# An antibody Fv against an Oxalobacteraceae carrier domain

This site asks a binder to cover exposed hydrophobic side chains while accommodating the carboxylates scattered among them. Burying the former is generally favorable, whereas burying the latter without a polar partner is costly. The target is the carrier domain-containing protein from Oxalobacteraceae, and the binder is an antibody Fv. All structures and binding changes here come from a computational model that evaluates predicted interfaces, and none is measured.

Target sequence: MSDFNNRAALEQKIADILRKLLMIEDDIVLDVKADLVGQIGLDSIEAFDAVATLHEILGESIPTTFNPKASNSIDLLSTYIFQQFGDTGVGKILAVDIDELNMADADDSL

Starting Fv: VH: EVQLVESGGGLIQPGGSLRLSCAASGLTFILRYMSWVRQAPGKGLEWVSVILYLGTKYYADSVKGRFTISRDNSKNTLYLQMNSLRAEDTAVYYCARWNRGVPSWGQGTLVTVSS VL: DIQMTQSPSSLSASVGDRVTITCQASQDITISENWYQQKPGKAPKLLIYDRSKRQTGVPSRFSGSGSGTDFTFTISSLQPEDIATYYCQQINTNTSTFGQGTRLEIK

Backbone model:
Amino acid sequence: MSDFNNRAALEQKIADILRKLLMIEDDIVLDVKADLVGQIGLDSIEAFDAVATLHEILGESIPTTFNPKASNSIDLLSTYIFQQFGDTGVGKILAVDIDELNMADADDSL
Amino acid sequence: EVQLVESGGGLIQPGGSLRLSCAASGLTFILRYMSWVRQAPGKGLEWVSVILYLGTKYYADSVKGRFTISRDNSKNTLYLQMNSLRAEDTAVYYCARWNRGVPSWGQGTLVTVSS
Amino acid sequence: DIQMTQSPSSLSASVGDRVTITCQASQDITISENWYQQKPGKAPKLLIYDRSKRQTGVPSRFSGSGSGTDFTFTISSLQPEDIATYYCQQINTNTSTFGQGTRLEIK
Repeated sequence: MSDFNNRAALEQKIADILRKLLMIEDDIVLDVKADLVGQIGLDSIEAFDAVATLHEILGESIPTTFNPKASNSIDLLSTYIFQQFGDTGVGKILAVDIDELNMADADDSL
Repeated sequence: EVQLVESGGGLIQPGGSLRLSCAASGLTFILRYMSWVRQAPGKGLEWVSVILYLGTKYYADSVKGRFTISRDNSKNTLYLQMNSLRAEDTAVYYCARWNRGVPSWGQGTLVTVSS
Repeated sequence: DIQMTQSPSSLSASVGDRVTITCQASQDITISENWYQQKPGKAPKLLIYDRSKRQTGVPSRFSGSGSGTDFTFTISSLQPEDIATYYCQQINTNTSTFGQGTRLEIK
């Protein structure tokens, strides 16, 4: 409903996705506004891996105009998702079940 | 620490097919952001393909349509299916994995495409 | 595709010399830029990642710097064991390219 309610939920879901993808310990608190490099030692390959997985969830290619600064914080990632994909994209991210977010087998190389 | 071992290379005629494997061993690593890189004899490194967390695949233009990257997470193994092989595909093929900014490389497996 | 132009293609230097290798990208590099060492018959070994971060176990004489399109790899005091070919790599979007390599020899 409200962009504010969706924004906070989106930020938390992105934090949960990052925790899963990067195997971040449960006792580490992720500040949505703080720089991810400082918080968890995220390097630019790991940041891009996270961005790529978010786009896989969205069913979208990463735009050629993508600004990597959007991956500097959970707050900036949330802004990017809202601006680029709107409520539809936000809904897709919010629908992610973290327990089912598993690295996919790639079938049928037969 | 992750160790990567490539296998499946060999001599094949043009037009043939080979399937390369990259077996990962070591502590508890899920194969994500895995790639293949090749090196023709006496030449430099050439990126070939990557597979992402949810299975999305990308390929260099030189192999697109002929090569397929895949993985089997239960076996910690990455694959490269190579079809319609050409002489210019002759190379040592390496697999690589990123972990916290550090790629692990295998020792490579040689593919020779010659009549 | 982003091209990485690596210079020089070969280099001969004495033990103790400062060695500099450069890479120039055809477009701004947005994700990462790395440097690898490859000794004959061996797999490449990562030395520098994320433009300037030294991989664990890599001697402090190796360094990297740069941004945008211009990247530099430096060996501050060349050692005999540094004979190798060195490659830069860019990662941009979901693809990657390597420089053509710099073969380093000891005089």

Numbering is sequential along each chain, not by an antibody convention. Binder residues are marked heavy or light, and each variant is compared with the baseline, the best design so far.

At the outset, CDR-H1 meets target L21, M23 and D49, while CDR-H2 lies against target T53 and E56. The heavy framework reaches the target's tail, and the light chain touches target S44 and F48.

## The CDR3 loops

Heavy G101D puts a carboxylate in CDR-H3, where the glycine has no steady target contact. Predicted binding is essentially unchanged, and the baseline stays. The aspartate finds no partner either.

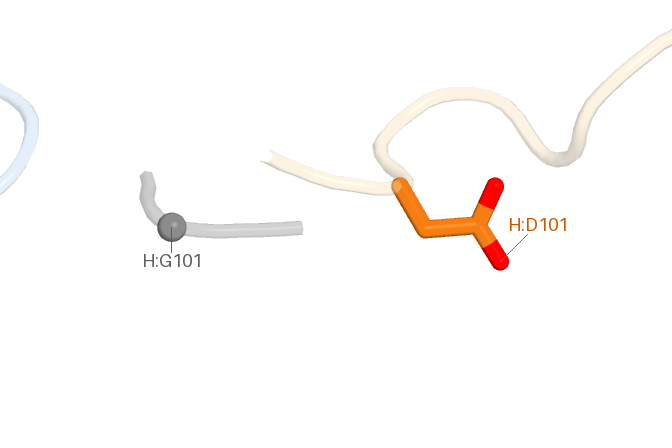
Heavy G101D, with the old binder overlaid on the new pose and no target residue near enough to draw; close-ups show old side chains gray, new ones orange and target residues blue. Each close-up shows one of several predicted models, with close polar atoms joined by dashes; a bond that most other predictions lack is treated as absent in the text.

Heavy G101S tries a small hydroxyl in place of the same unengaged glycine. It too is level with the baseline by the score. Serine makes no steady contact, so the position appears to tolerate small polar groups without using them.

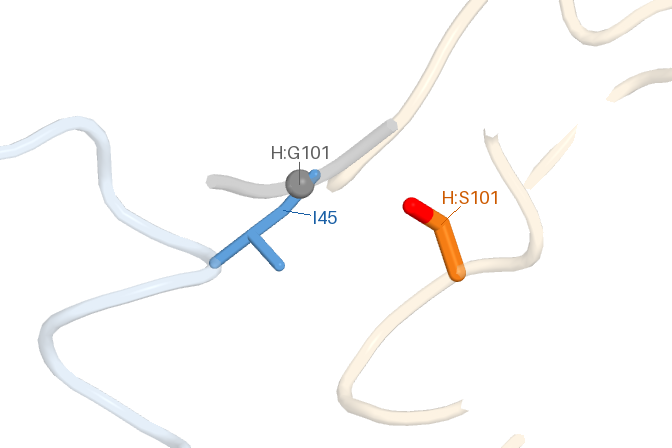
Heavy G101S near target I45, with the old binder overlaid on the new pose.

Light T93W replaces a CDR-L3 threonine that has no lasting contact. The model predicts similar binding, and the mutation is set aside. The indole does pack against target F48 and I62, but heavy Y53 loses hydrogen bonds to the backbone of target M103 and A104, which may cancel the gain.

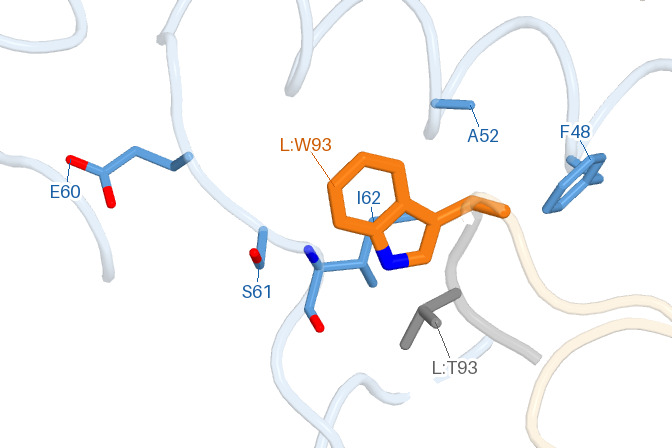
Light T93W beside target F48, A52 and I62, with the old binder overlaid on the new pose.

## CDR-H1 and CDR-H2

Heavy R32Y/Y33W/L54I alters three contacting residues. Heavy R32 hydrogen-bonds to the target L21 backbone and touches M103, heavy Y33 rests on target D49, and heavy L54 lies against target T53 and E56. The variant is predicted to bind far worse. The model cannot place it reliably, and no single mutation can be blamed.

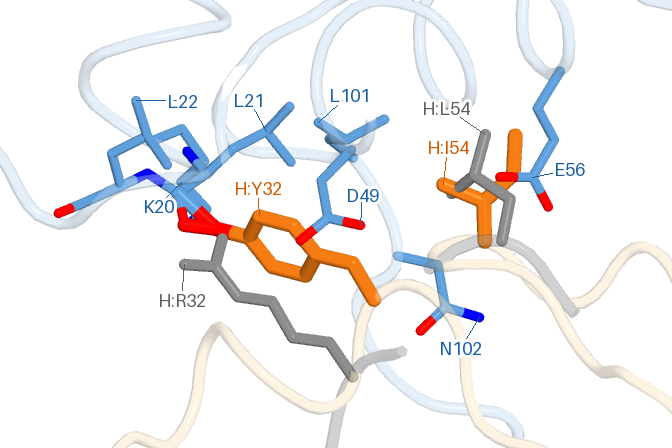
Heavy L54I and R32Y, with target residues including L21, D49 and E56.

Heavy Y53H shrinks a ring that contacts target L21, T53, N102 and M103, at a residue that also hydrogen-bonds to the tail's backbone. This is predicted to weaken binding. Histidine keeps L21 and hydrogen-bonds to N102 but gives up the rest, probably because the smaller, more polar ring cannot span helix and tail.

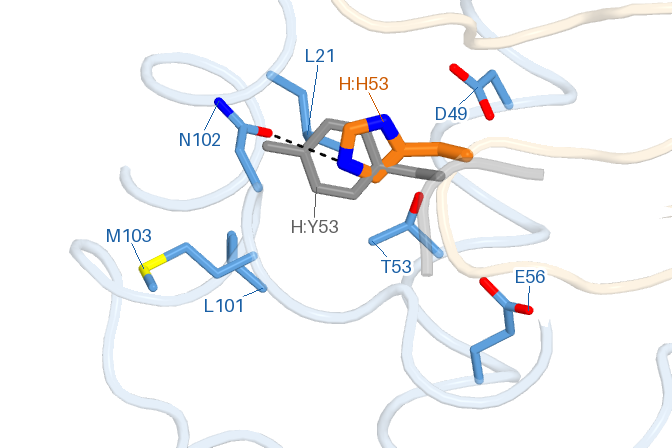
Heavy Y53H among target L21, T53, N102 and M103.

Heavy Y33K exchanges the ring lying on target D49 for a positive charge. The score hardly moves, and the baseline is retained. Lysine forms a salt bridge with D49, but the pose shifts and heavy Y53 loses its hold on target N102 and M103. A new ion pair need not yield a net gain.

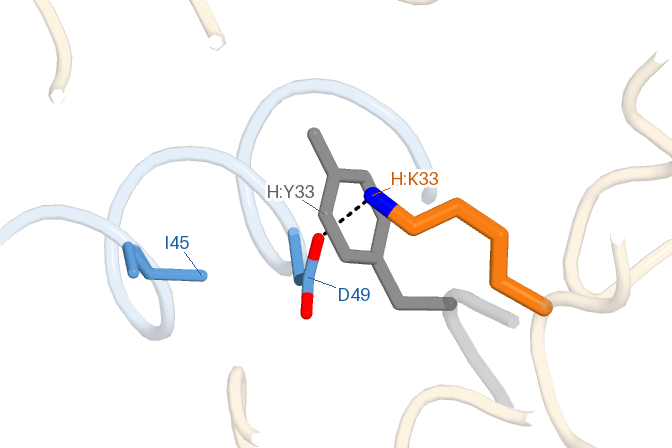
Heavy Y33K beside target I45 and D49.

## The light chain and the adjoining heavy loops

Light E33L removes a charge from a CDR-L1 position with no steady target contact. It is predicted to strengthen binding and becomes the baseline. Leucine makes no steady contact either, but the pose changes: heavy L52 moves from target E56 onto F48 and D49, and the heavy Y53 backbone hydrogen-bonds to target D49. The effect seems indirect, perhaps through reduced repulsion from an acidic target or altered packing within the Fv.

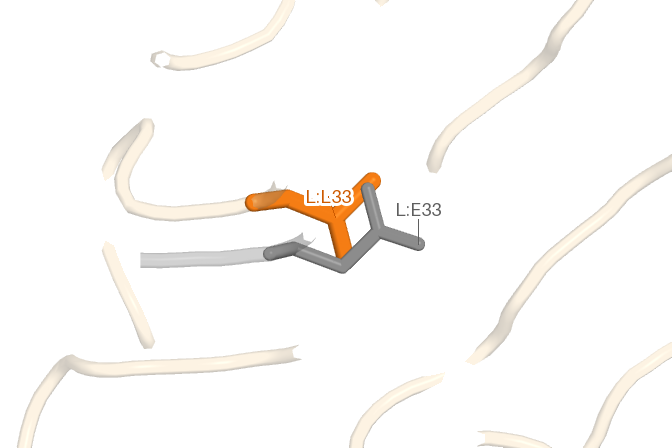
Light E33L, with no target residue close enough to draw.

The next variant joins heavy I30K/L54I to light D50Y. Heavy I30 covers target M23 and M103, heavy L54 touches target T53, E56, I57 and L101, and light D50 sits against target D43 while hydrogen-bonding to S44. The combination is far inferior by the score. Lysine only grazes M23, isoleucine settles against A52 and T53, and tyrosine packs against V37 and D43 without the S44 bonds. Losing those bonds and the methionine packing is a plausible cause, though the effects cannot be separated.

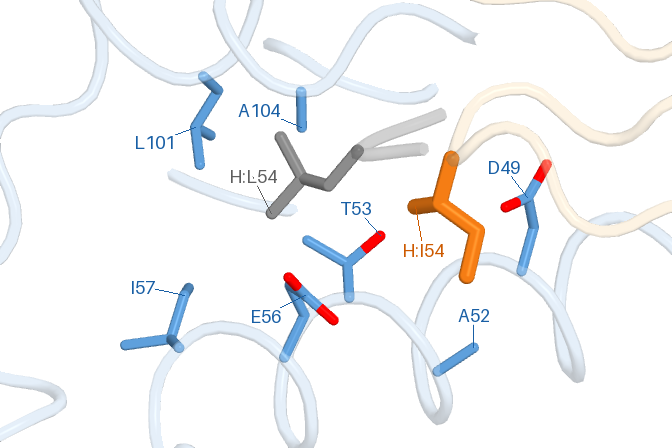
Heavy L54I, with target residues including D49, A52, T53 and E56.

Light N94E adds charge to a CDR-L3 residue resting on target F48. The mutation is predicted to diminish binding. Glutamate still touches F48, so the contacts explain little; a longer, charged side chain may be a poor neighbor for that ring.

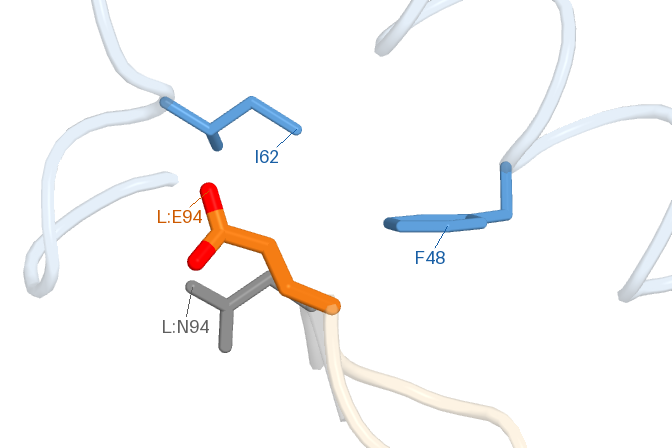
Light N94E next to target F48 and I62.

## The heavy chain between helices and tail

Heavy I30W/Y53F/W98F changes all three heavy loops. Heavy I30 contacts target M23 and M103, heavy Y53 bridges target L21 and the L101–M103 stretch, and heavy W98 packs against target D43 and I45 while hydrogen-bonding to D43. Predicted binding is much weaker. The pose shifts, and the new residues at heavy 30 and 98 make no steady contact, although heavy F53 still reaches target L21 and N102. Both phenylalanines remove a hydrogen-bond donor, which may contribute, but no mutation is isolated.

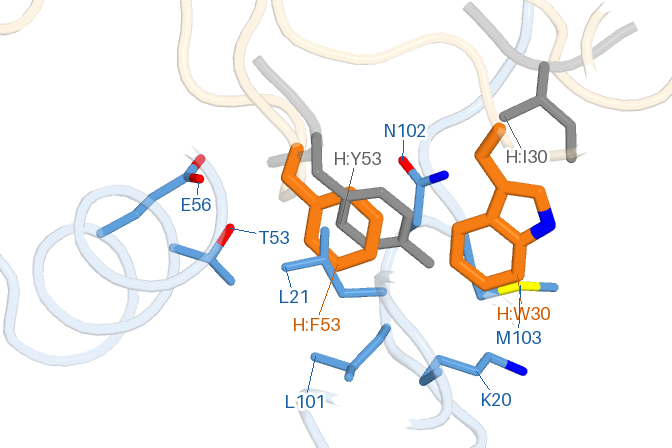
Heavy Y53F and I30W, with target residues including L21, T53, N102 and M103.

Heavy Y53H returns, now on the baseline carrying light L33, where the tyrosine contacts target L21, N102 and M103 and hydrogen-bonds to D49 and L101. This time the variant is predicted to bind far worse. No dependable pose emerges, again suggesting that histidine cannot do the tyrosine's bridging.

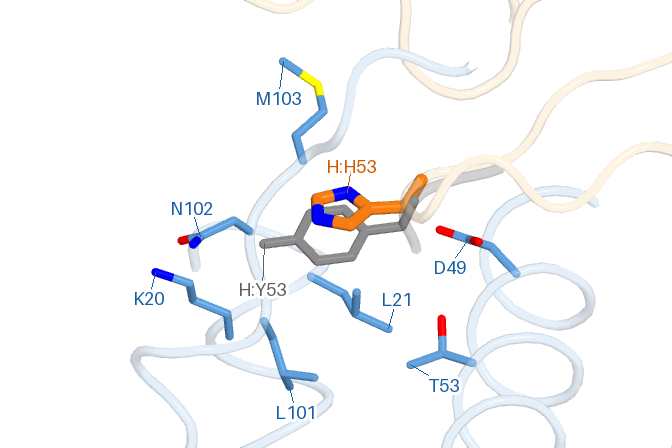
Heavy Y53H amid target L21, D49, L101, N102 and M103.

Heavy L54A trims the leucine that touches target T53, E56, I57 and L101. The variant is superior by the score and is carried forward. Alanine keeps T53 and E56. Heavy Y53 trades some tail contacts for packing against target K20 and a backbone hydrogen bond to N102, and heavy N73 also bonds to N102. A smaller side chain may let the loop seat better, consistent with the two isoleucine variants, though both carry other mutations.

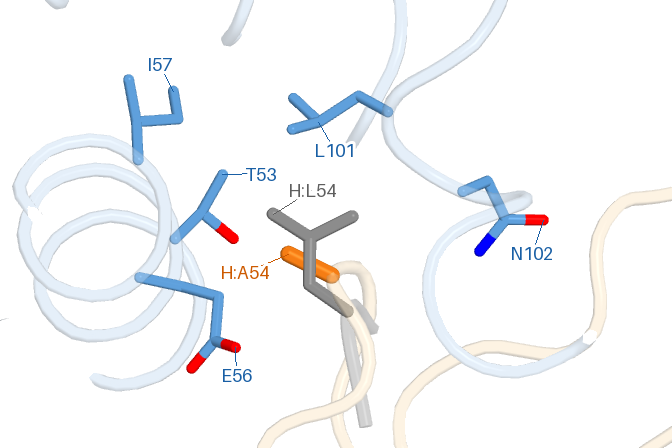
Heavy L54A facing target T53, E56, I57 and L101.

## Around target F48 and D43

Light N94Y substitutes an aromatic ring for the asparagine against target F48. It is predicted to weaken binding sharply. The model finds no convincing pose. Since glutamate also fares poorly, there may be little room here for anything longer than asparagine.

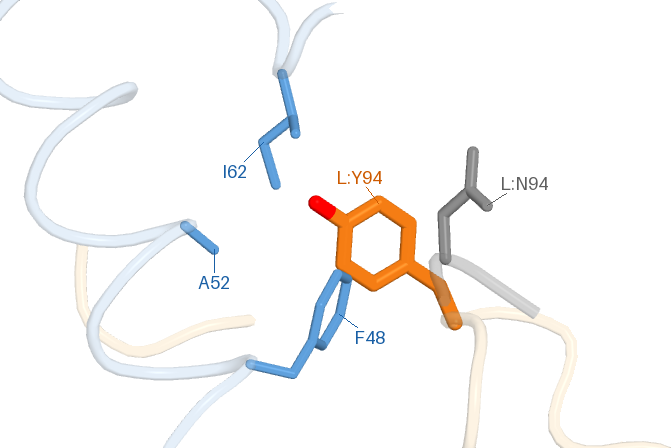
Light N94Y near target F48, A52 and I62, with the variant overlaid on the earlier design's pose.

Heavy L52Q introduces an amide where leucine packs against target F48 and D49. The result is far inferior by the score. Without a reliable pose the reason is uncertain, but glutamine is probably a poor nonpolar cover for F48.

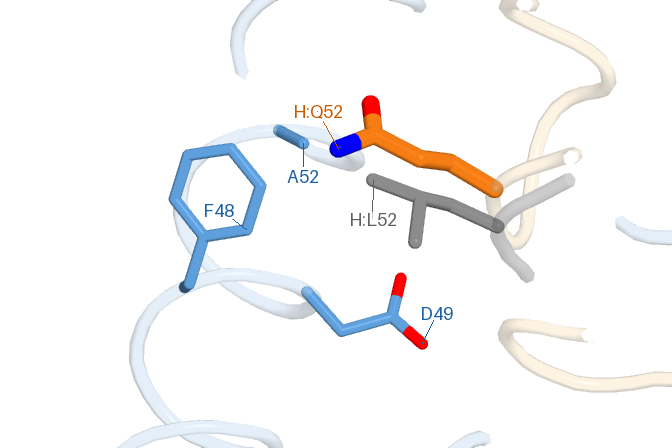
Heavy L52Q near target F48, D49 and A52, with the variant overlaid on the earlier design's pose.

Heavy V102D and light R51A/N92G together replace three residues that lack steady target contacts. The trio is predicted to boost binding and becomes the baseline. Light G92 just brushes target S44 and F48, and the other two remain unengaged. The contacts do not explain the gain, and no one mutation can take credit.

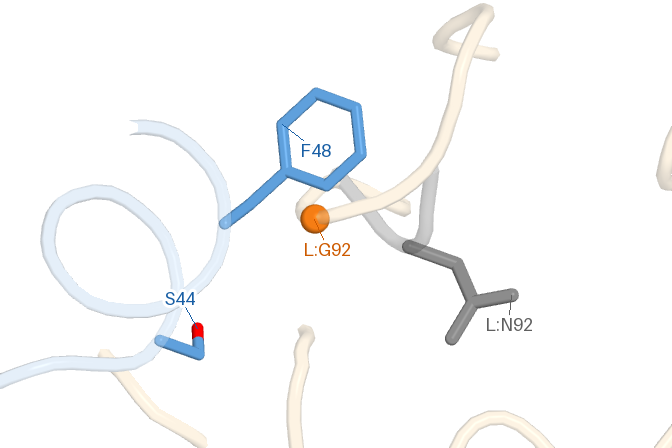
Light N92G near target S44 and F48.

Light Y49F removes the hydroxyl from a framework ring lying against target D43. Predicted binding is about the same, so tyrosine stays. Phenylalanine preserves the contact, suggesting that the hydroxyl adds little.

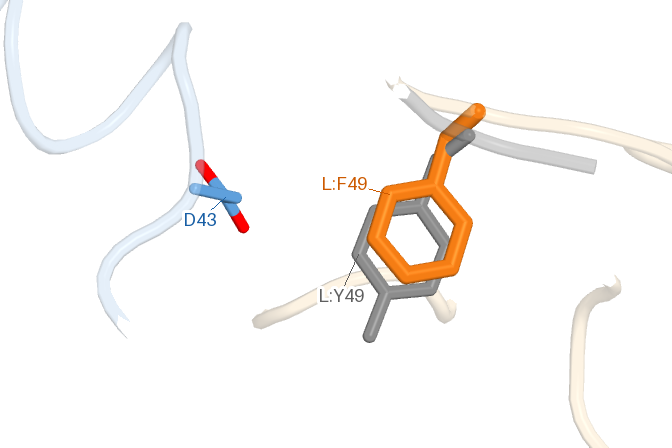
Light Y49F against target D43.

Heavy Y58F makes the same exchange in CDR-H2, on a ring that packs against target F48. The score is comparable, and the baseline stands. The F48 contact survives, so this hydroxyl also looks dispensable.

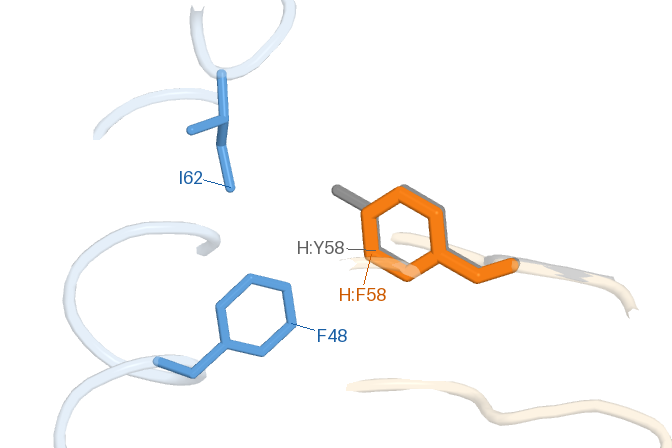
Heavy Y58F beside target F48 and I62.

Heavy Y58P replaces that F48-contacting tyrosine with proline. The variant is predicted to bind much worse. Proline has no steady target contact, although heavy Y33 and light T93 now touch F48. Given that phenylalanine is tolerated, the likely cost is the missing aromatic ring, proline's constraint on the backbone, or both.

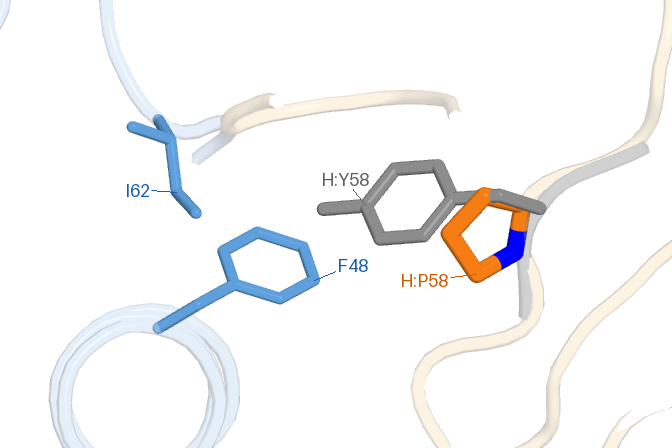
Heavy Y58P near target F48 and I62.

## The assembled interface

The best design carries heavy L54A/V102D and light E33L/R51A/N92G. It is far superior to the starting Fv by the score, and its interface is modelled with confidence.

Final Fv: VH: EVQLVESGGGLIQPGGSLRLSCAASGLTFILRYMSWVRQAPGKGLEWVSVILYAGTKYYADSVKGRFTISRDNSKNTLYLQMNSLRAEDTAVYYCARWNRGDPSWGQGTLVTVSS VL: DIQMTQSPSSLSASVGDRVTITCQASQDITISLNWYQQKPGKAPKLLIYDASKRQTGVPSRFSGSGSGTDFTFTISSLQPEDIATYYCQQIGTNTSTFGQGTRLEIK

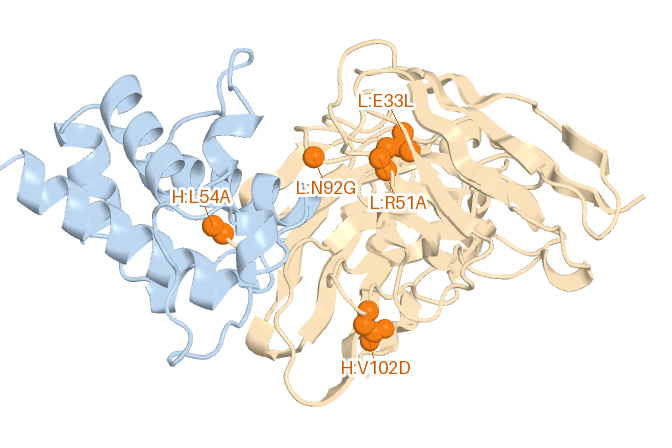
The whole final complex, with the target pale blue, the binder pale orange and side chains that differ from the start as orange spheres.

The predictions favor nonpolar cover for target F48, with leucine at heavy 52 and an aromatic ring at heavy 58, flanked by a compact, neutral asparagine at light 94. They favor tyrosine at heavy 53, linking target K20 and L21 to L101 and N102, with a small alanine beside it against target T53 and E56.

Polar partners complete the modelled interface, although these are not tested singly. Heavy W98 hydrogen-bonds to target D43 while covering I45, light D50 bonds to target S44, and heavy R100 and K57 form salt bridges with target E46 and D108, respectively. Away from direct contact, the model prefers leucine to glutamate at light 33.

The substitutions to avoid, by these predictions, are histidine at heavy 53, glutamine at heavy 52, proline at heavy 58, and glutamate or tyrosine at light 94. An added salt bridge or aromatic contact brings no predicted benefit in the variants where heavy Y53 also loses part of its grip on the tail.